Researcher: The target is the endoribonuclease YbeY from Gammaproteobacteria: MVIRDLEVQRIIDSSLLPSDEELQFWVEKALVDYQQDTEILIRIVDTHEITDLNEQYRHKQGPTNILSFPFEVPEGIEGINLLGDLVVCAEVLQQEAIMQNKTLKDHWAHIIIHGILHLIGFDHGNEAEALEMEAKEVDLLHQLNIDNPYQEKEING

The starting design is a 63-residue minibinder: MEHLNLKEYTPEQIAYLMFYYYRRLSLTEAHKTGIELMKKQGLSEEKIKEVKEEVMKMAKPKR

This is the structural model for those sequences.
């Protein structure tokens, strides 16, 4: 039995945000093949906090949708397994869902799954890594009846 | 984290424990609080510098 201890910190809160149950569900979907007990933090923040983090830790200007902070447990530390933090900017996600013609819920699912995959070591620093990570995301999202977010979208009337 | 004798830990271990024990704070405040604790426990300035370096290595987020 694998334990997923998820903590959600709602620095920004509204009825438009996912429930703790929805967040837990997406986290567990992304971790289906990850066989270690783990702790995860999701912190939902405003544009000011995520802009500060983006500039301080990625050296990029402006806000972003999510920052995934993977933390590896050093040797000699026992009884603790914090996988990492997801810092998510709700305002950016809402704007992206509108611009991409997605439901807000589907976009949240994608972004959380994307962030968790980063915490377990997926990346997209080259084409091969990107294809592997995207294929995993697409497969997981299809299990949730969510369309491939990387496919060119045609909105035909 | 105040209950730990930080002199017994490596800089990498201290950095990780700061992220873990202070996870209810913002990352900026966790860093500040951890530095204050190390000074209170009398860690050398050299070791505190090494911990700061480990914090920056660990806090490389992905997008």
């Amino acid at each position: 039995m694998v334990i997923r201890d998820l903590e959600v910190q709602r620095i920004i809160d509204s009825s438009l945000l996912p429930s703790d149950e929805e967040l837990q569900f997406w986290v567990e979907k992304a971790l289906v093949d990850y066989q270690q007990d783990t702790e995860i933090l999701i912190r939902i923040v405003d544009t000011h906090e995520i802009t500060d983090l983006n500039e301080q830790y990625r050296h990029k200007q402006g806000p972003t949708n999510i920052l995934s902070f993977p933390f590896e447990v050093p040797e000699g530390i026992e009884g603790i397994n914090l996988l990492g933090d997801l810092v998510v900017c709700a305002e950016v996600l809402q704007q992206e869902a509108i611009m991409q013609n997605k439901t807000l819920k589907d976009h949240w699912a994608h972004i959380i799954i994307h962030g968790i995959l980063h915490l377990i070591g997926f990346d997209h620093g080259n084409e091969a890594e990107a294809l592997e990570m995207e294929a995993k995301e697409v497969d997981l999202l299809h299990q949730l009846n969510i369309d491939n977010p990387y496919q060119e979208k045609e909105i035909n009337g | 984290m105040e209950h730990l004798n930080l002199k017994e830990y490596t800089p990498e271990q201290i950095a990780y424990l700061m992220f873990y024990y202070y996870r209810r704070l913002s990352l900026t405040e966790a860093h500040k609080t951890g530095i204050e604790l190390m000074k209170k426990q009398g860690l050398s300035e050299e070791k505190i510098k090494e911990v700061k370096e480990e914090v920056m290595k660990m806090a490389k987020p992905k997008r």

How does it sit on the target?

Modeller: Every structure and binding outcome here is computed, not measured. The binder's first helix lays Tyr16, Phe19 and Tyr20 against a largely hydrophobic target loop spanning Phe71 to Leu82. Binder Arg23 and Arg24 follow, beside the target's strands. The binder's tail runs past target Tyr57 and Phe69, pairs backbones with Ser68 and ends among histidines.

Researcher: What does Tyr16Phe do in the first round?

Modeller: It is predicted to bind better and becomes the current lead. Removing the hydroxyl costs a hydrogen bond to the backbone of target Leu82, but the ring stays among Val73, Pro74, Ile77 and Ile80, trading contact with Phe71 for Leu82. That greasy patch plausibly suits a nonpolar ring. Binder Arg23 also gains contact with target Leu41, and Arg24's backbone bonds to target Arg43.

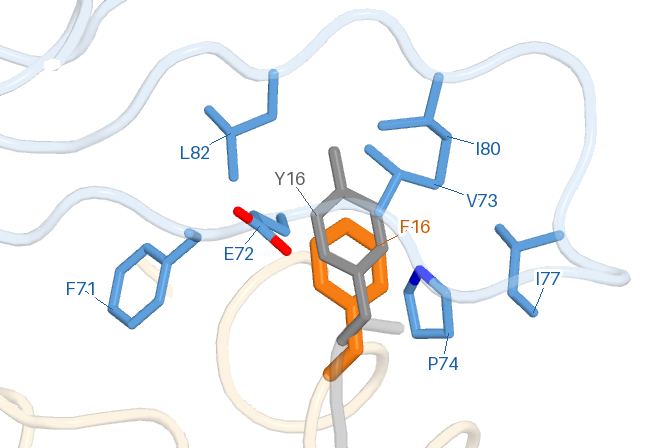
Tyr16Phe, with the old side chain gray, the new one orange, and target residues including Pro74, Ile80 and Leu82 blue. Each close-up shows one of several predicted models, with close polar atoms joined by dashes; a bond that most other predictions lack is treated as absent in the text.

Researcher: And Glu12Met, a turn earlier in that helix?

Modeller: Predicted binding is about the same, so Glu12 stays. Either side chain rests on target Pro74, suggesting the charge matters little here.

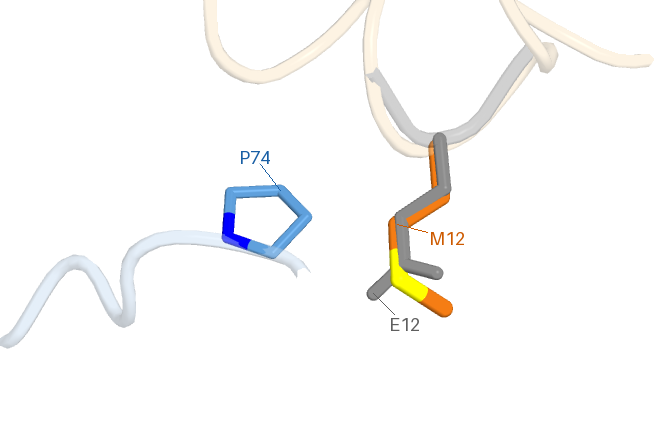
Glu12Met beside target Pro74.

Researcher: What about Arg23Val, in the loop after the helix?

Modeller: The modelled interaction gets weaker. In the current lead, Arg23 forms salt bridges with target Glu39 and Asp85, and its backbone bonds to Gln9. Short, neutral valine keeps only the contact with target Leu41, so the lost polar interactions are the likely cost.

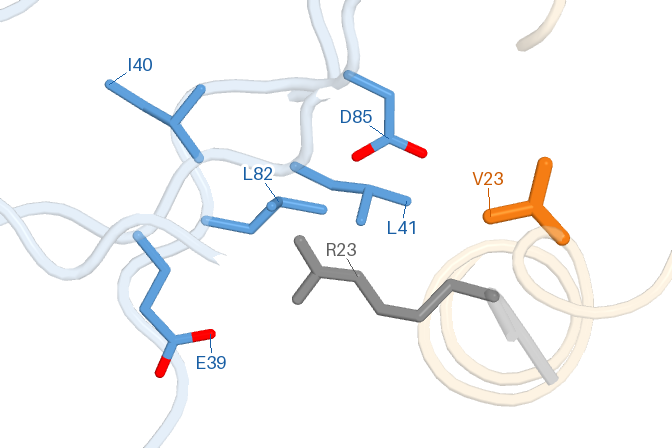
Arg23Val near target Glu39, Leu41 and Asp85.

Researcher: How does the pair Tyr20His/Lys62Tyr fare?

Modeller: It is predicted to bind worse. His20 still touches target Ile80 but loses tyrosine's hydrogen bond to Glu39 and its contact with Leu82. In the tail, Tyr62 keeps the backbone pairing with target Ser68 and reaches Pro70, but gives up the salt bridge to Asp123. This round alone cannot separate the two effects.

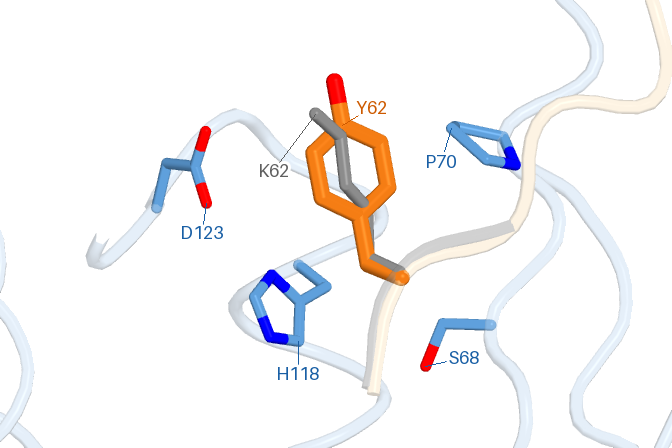
Lys62Tyr with target Ser68, Pro70, His118 and Asp123.

Researcher: What happens with Gln13Met in the first helix?

Modeller: The modelled interaction holds about level, and the current lead stands. A hydrogen bond to the backbone of target Glu75 gives way to contact with Gly76, while binder Tyr9 loses touch with target Ile77. The gains and losses may roughly cancel.

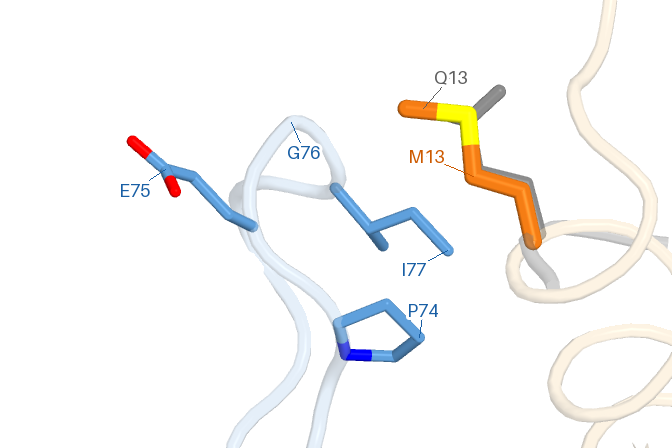
Gln13Met along target Pro74, Glu75, Gly76 and Ile77.

Researcher: And Tyr20His by itself?

Modeller: That variant is predicted to bind more weakly. The contacts with target Glu39 and Leu82 disappear again, probably because histidine lacks tyrosine's reach. This substitution is a setback alone, which leaves the effect of Lys62Tyr unresolved.

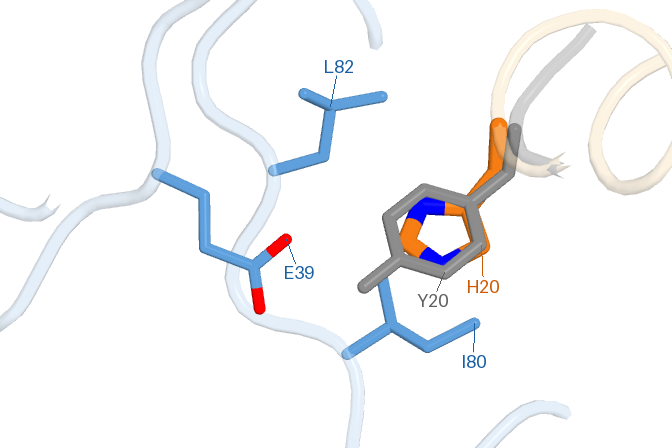
Tyr20His with target Glu39, Ile80 and Leu82.

Researcher: What does Ser26Ala do, just before the second helix?

Modeller: It is predicted to bind worse. Both residues only graze target Arg43 and Glu49, and binder His31 even gains a hydrogen bond to target Tyr57. The contacts don't explain this result.

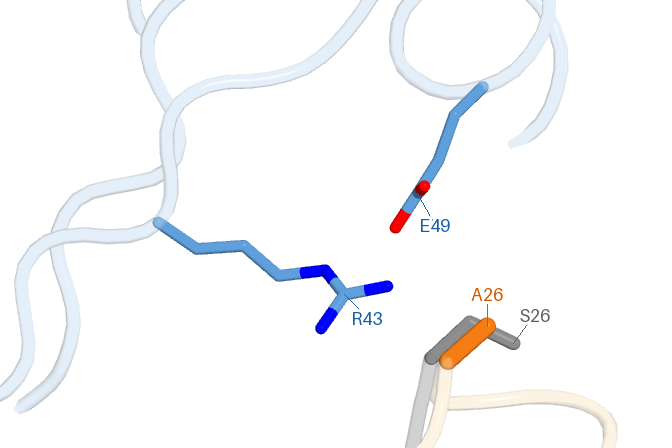
Ser26Ala near target Arg43 and Glu49.

Researcher: How about Pro61Met in the tail?

Modeller: The modelled interaction weakens. Proline nestles against target Tyr57, Arg58, Leu67 and Phe69, and methionine keeps those neighbours while adding Leu53. Proline's ring restricts the backbone, so it may hold the tail in a shape worth more than extra contact.

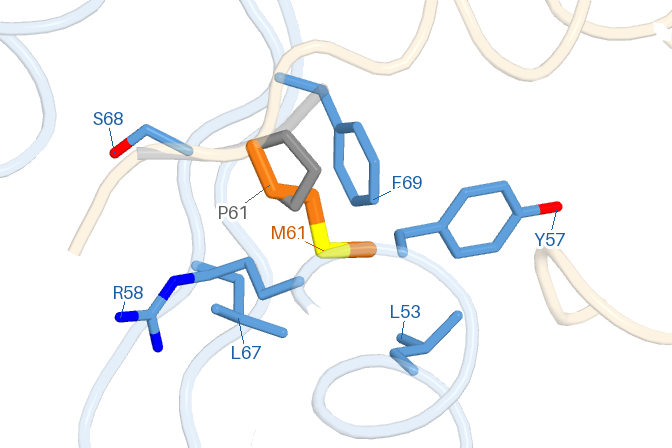
Pro61Met among target Leu53, Tyr57, Arg58, Leu67 and Phe69.

Researcher: And next door, Lys60Arg?

Modeller: Predicted binding is essentially unchanged, so Lys60 remains. Both side chains are positive and merely brush target Pro70, leaving little at the interface to alter.

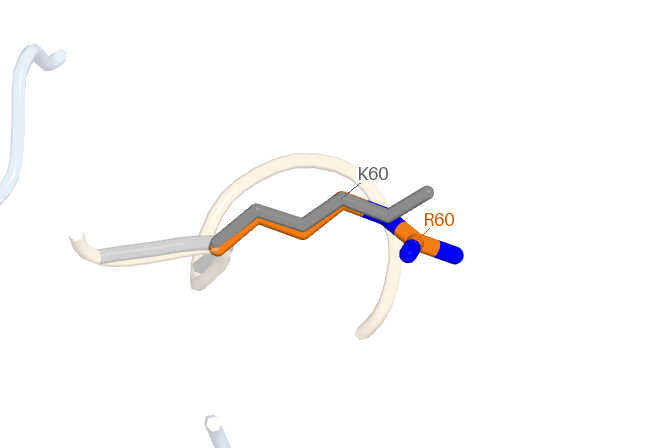
Lys60Arg, with no target residue near enough to be drawn.

Researcher: What comes of Leu27Val in the second helix?

Modeller: It is predicted to bind about as well, and is not carried forward. Valine keeps target Leu53 and exchanges Phe69 for Tyr57. This patch seems to accept either aliphatic side chain.

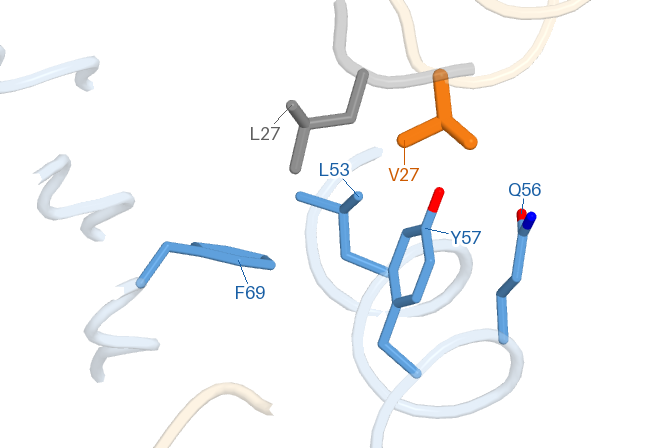
Leu27Val facing target Leu53, Gln56, Tyr57 and Phe69.

Researcher: And Leu17Met, back in the first helix?

Modeller: The modelled interaction stays much the same, so Leu17 is retained. Both residues offer target Ile77 a hydrophobic side chain of similar size.

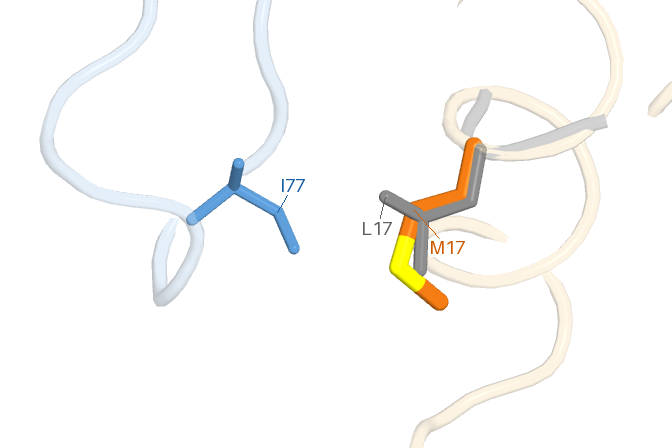
Leu17Met against target Ile77.

Researcher: What does Tyr20Gln/Arg63Val give?

Modeller: A design predicted to bind more weakly. Gln20 loses target Glu39 and Leu82, as histidine does. At the binder's tip, Val63 removes a positive charge near target Arg58 and adds a backbone bond to His114, but drops the hydrogen bond to Thr64. Losing Tyr20 is a plausible cause, though neither substitution is isolated.

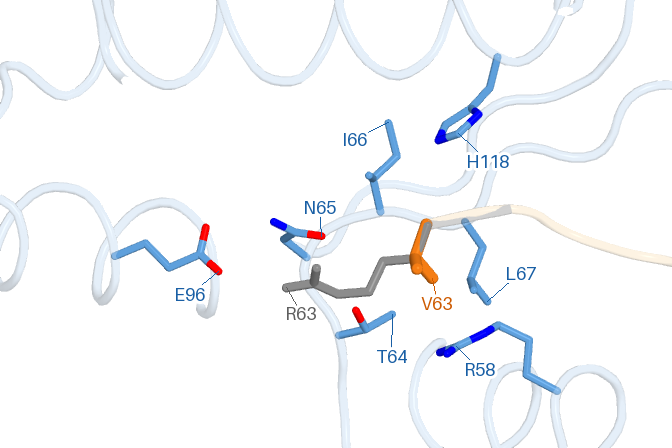
Arg63Val near target Arg58, Thr64, Asn65 and His118.

Researcher: How does Arg23Met compare with the current lead?

Modeller: It is predicted to bind worse. Methionine touches target Phe69 in place of Leu41, with no salt bridges to Glu39 or Asp85 and no bond to Gln9. Both a short and a long neutral residue fall behind, which suggests the positive charge matters.

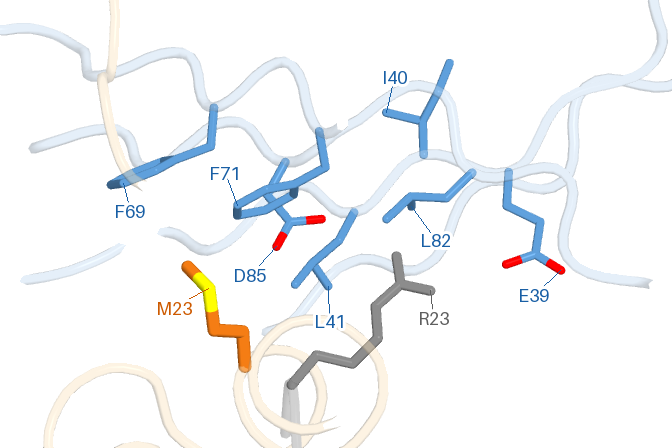
Arg23Met with target Glu39, Leu41, Phe69 and Asp85.

Researcher: What about Tyr20Ile?

Modeller: The modelled interaction gets weaker. Isoleucine preserves the hydrophobic contacts with target Ile80 and Leu82 but loses Glu39. Every replacement tried here shares that loss, pointing to the value of tyrosine's reach and hydroxyl.

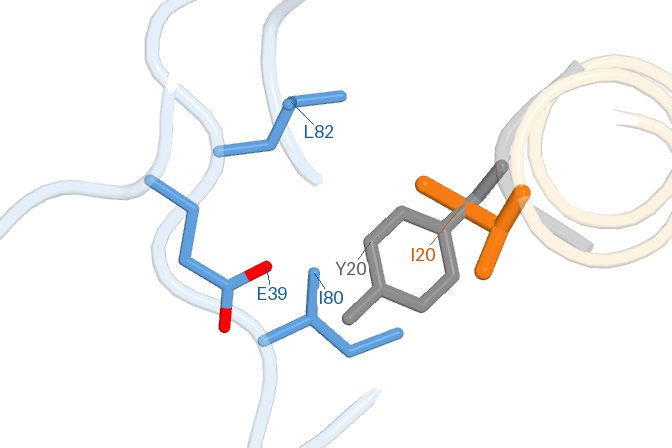
Tyr20Ile beside target Glu39, Ile80 and Leu82.

Researcher: And Ala59Phe, where the tail begins?

Modeller: There is no real change in predicted binding, and Ala59 stays. The ring keeps target Tyr57 and meets Phe71 instead of Phe69, so the added bulk appears just to relocate contact.

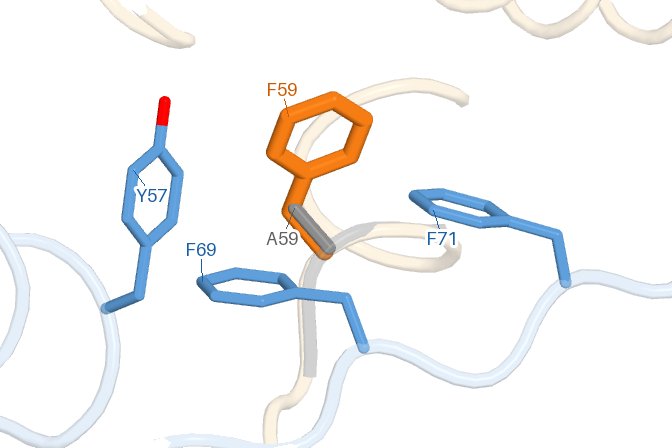
Ala59Phe near target Tyr57, Phe69 and Phe71.

Researcher: What happens with Arg24Asp/Arg63Asn?

Modeller: The pair is predicted to bind more tightly, and both substitutions join Phe16 in the current lead. Asn63 removes the like charge beside target Arg58, keeps the hydrogen bond to Thr64, and adds others to Asn65 and the backbone of Ile66. Asp24 gains a hydrogen bond to target Gln9, but replaces a salt bridge to Glu7 with a likely repulsion. The chemistry looks more favorable at position 63, yet the credit belongs to the pair.

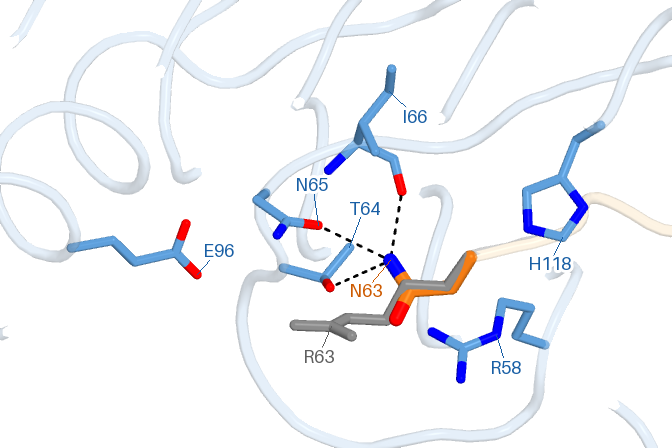
Arg63Asn among target Arg58, Thr64, Asn65 and Ile66.

Researcher: How does Phe19Ile fare in the first helix?

Modeller: The modelled interaction gets stronger, making this the current lead. Either residue lies against target Phe71, while binder Leu27 shifts from target Leu53 to Tyr57. The branched side chain may fit the ring better, but the contacts give no clear reason.

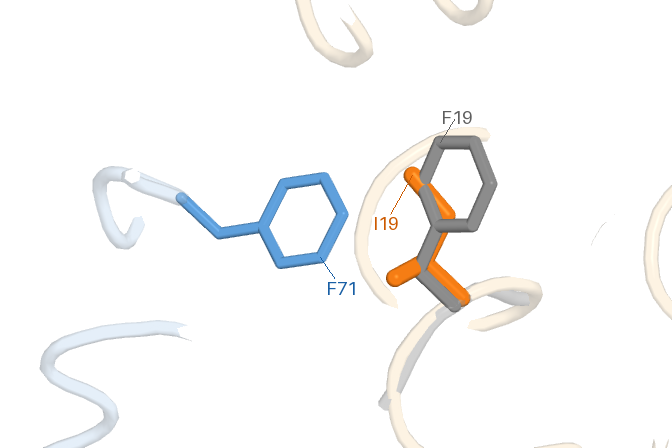
Phe19Ile against target Phe71.

Researcher: And Pro61Ile?

Modeller: It is predicted to bind far worse. Isoleucine touches the same target residues, Tyr57, Arg58, Leu67 and Phe69, so lost partners don't account for the drop. As with methionine, the inference is that proline's shape matters, perhaps by positioning binder Lys62 against target Ser68.

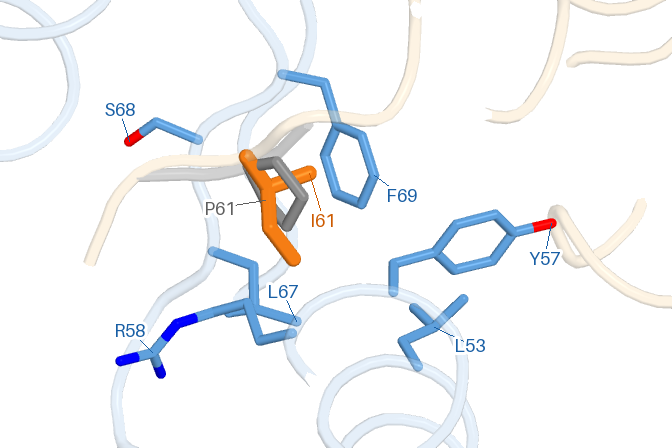
Pro61Ile among target Tyr57, Arg58, Leu67, Ser68 and Phe69.

Researcher: Which design comes out best overall?

Modeller: The one carrying Tyr16Phe/Phe19Ile/Arg24Asp/Arg63Asn, which is predicted to bind far better than the start and has a confidently modelled interface: MEHLNLKEYTPEQIAFLMIYYYRDLSLTEAHKTGIELMKKQGLSEEKIKEVKEEVMKMAKPKN

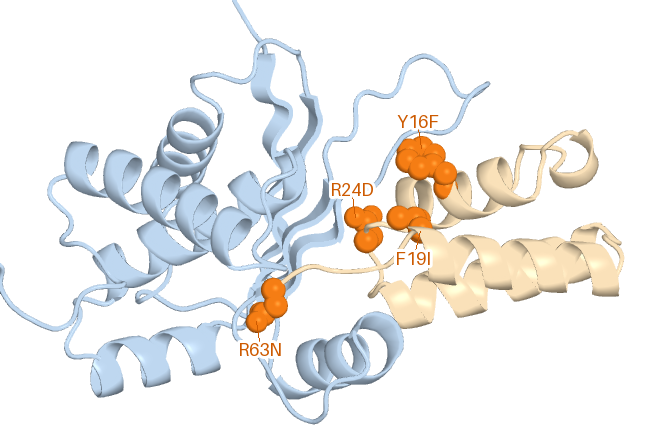
The final complex, with the target pale blue, the binder pale orange and the side chains that differ from the start as orange spheres.

Researcher: So what does this target want from a binder?

Modeller: Along the target's hydrophobic loop, the predictions favor nonpolar side chains, with phenylalanine at binder position 16 and isoleucine at 19. Beside them they favor Tyr20, whose hydroxyl reaches target Glu39, and a positive Arg23 for target Glu39 and Asp85. In the tail they favor a rigid Pro61, followed by backbone pairing from position 62 to target Ser68. A neutral, hydrogen-bonding Asn63 is favored in combination with Asp24.

The substitutions tried at binder positions 12, 13, 17, 27, 59 and 60 make little predicted difference. The predictions argue against shortening Tyr20, making Arg23 hydrophobic, trimming Ser26 to alanine, or replacing Pro61 with a larger hydrophobic residue, even one that keeps all its neighbours.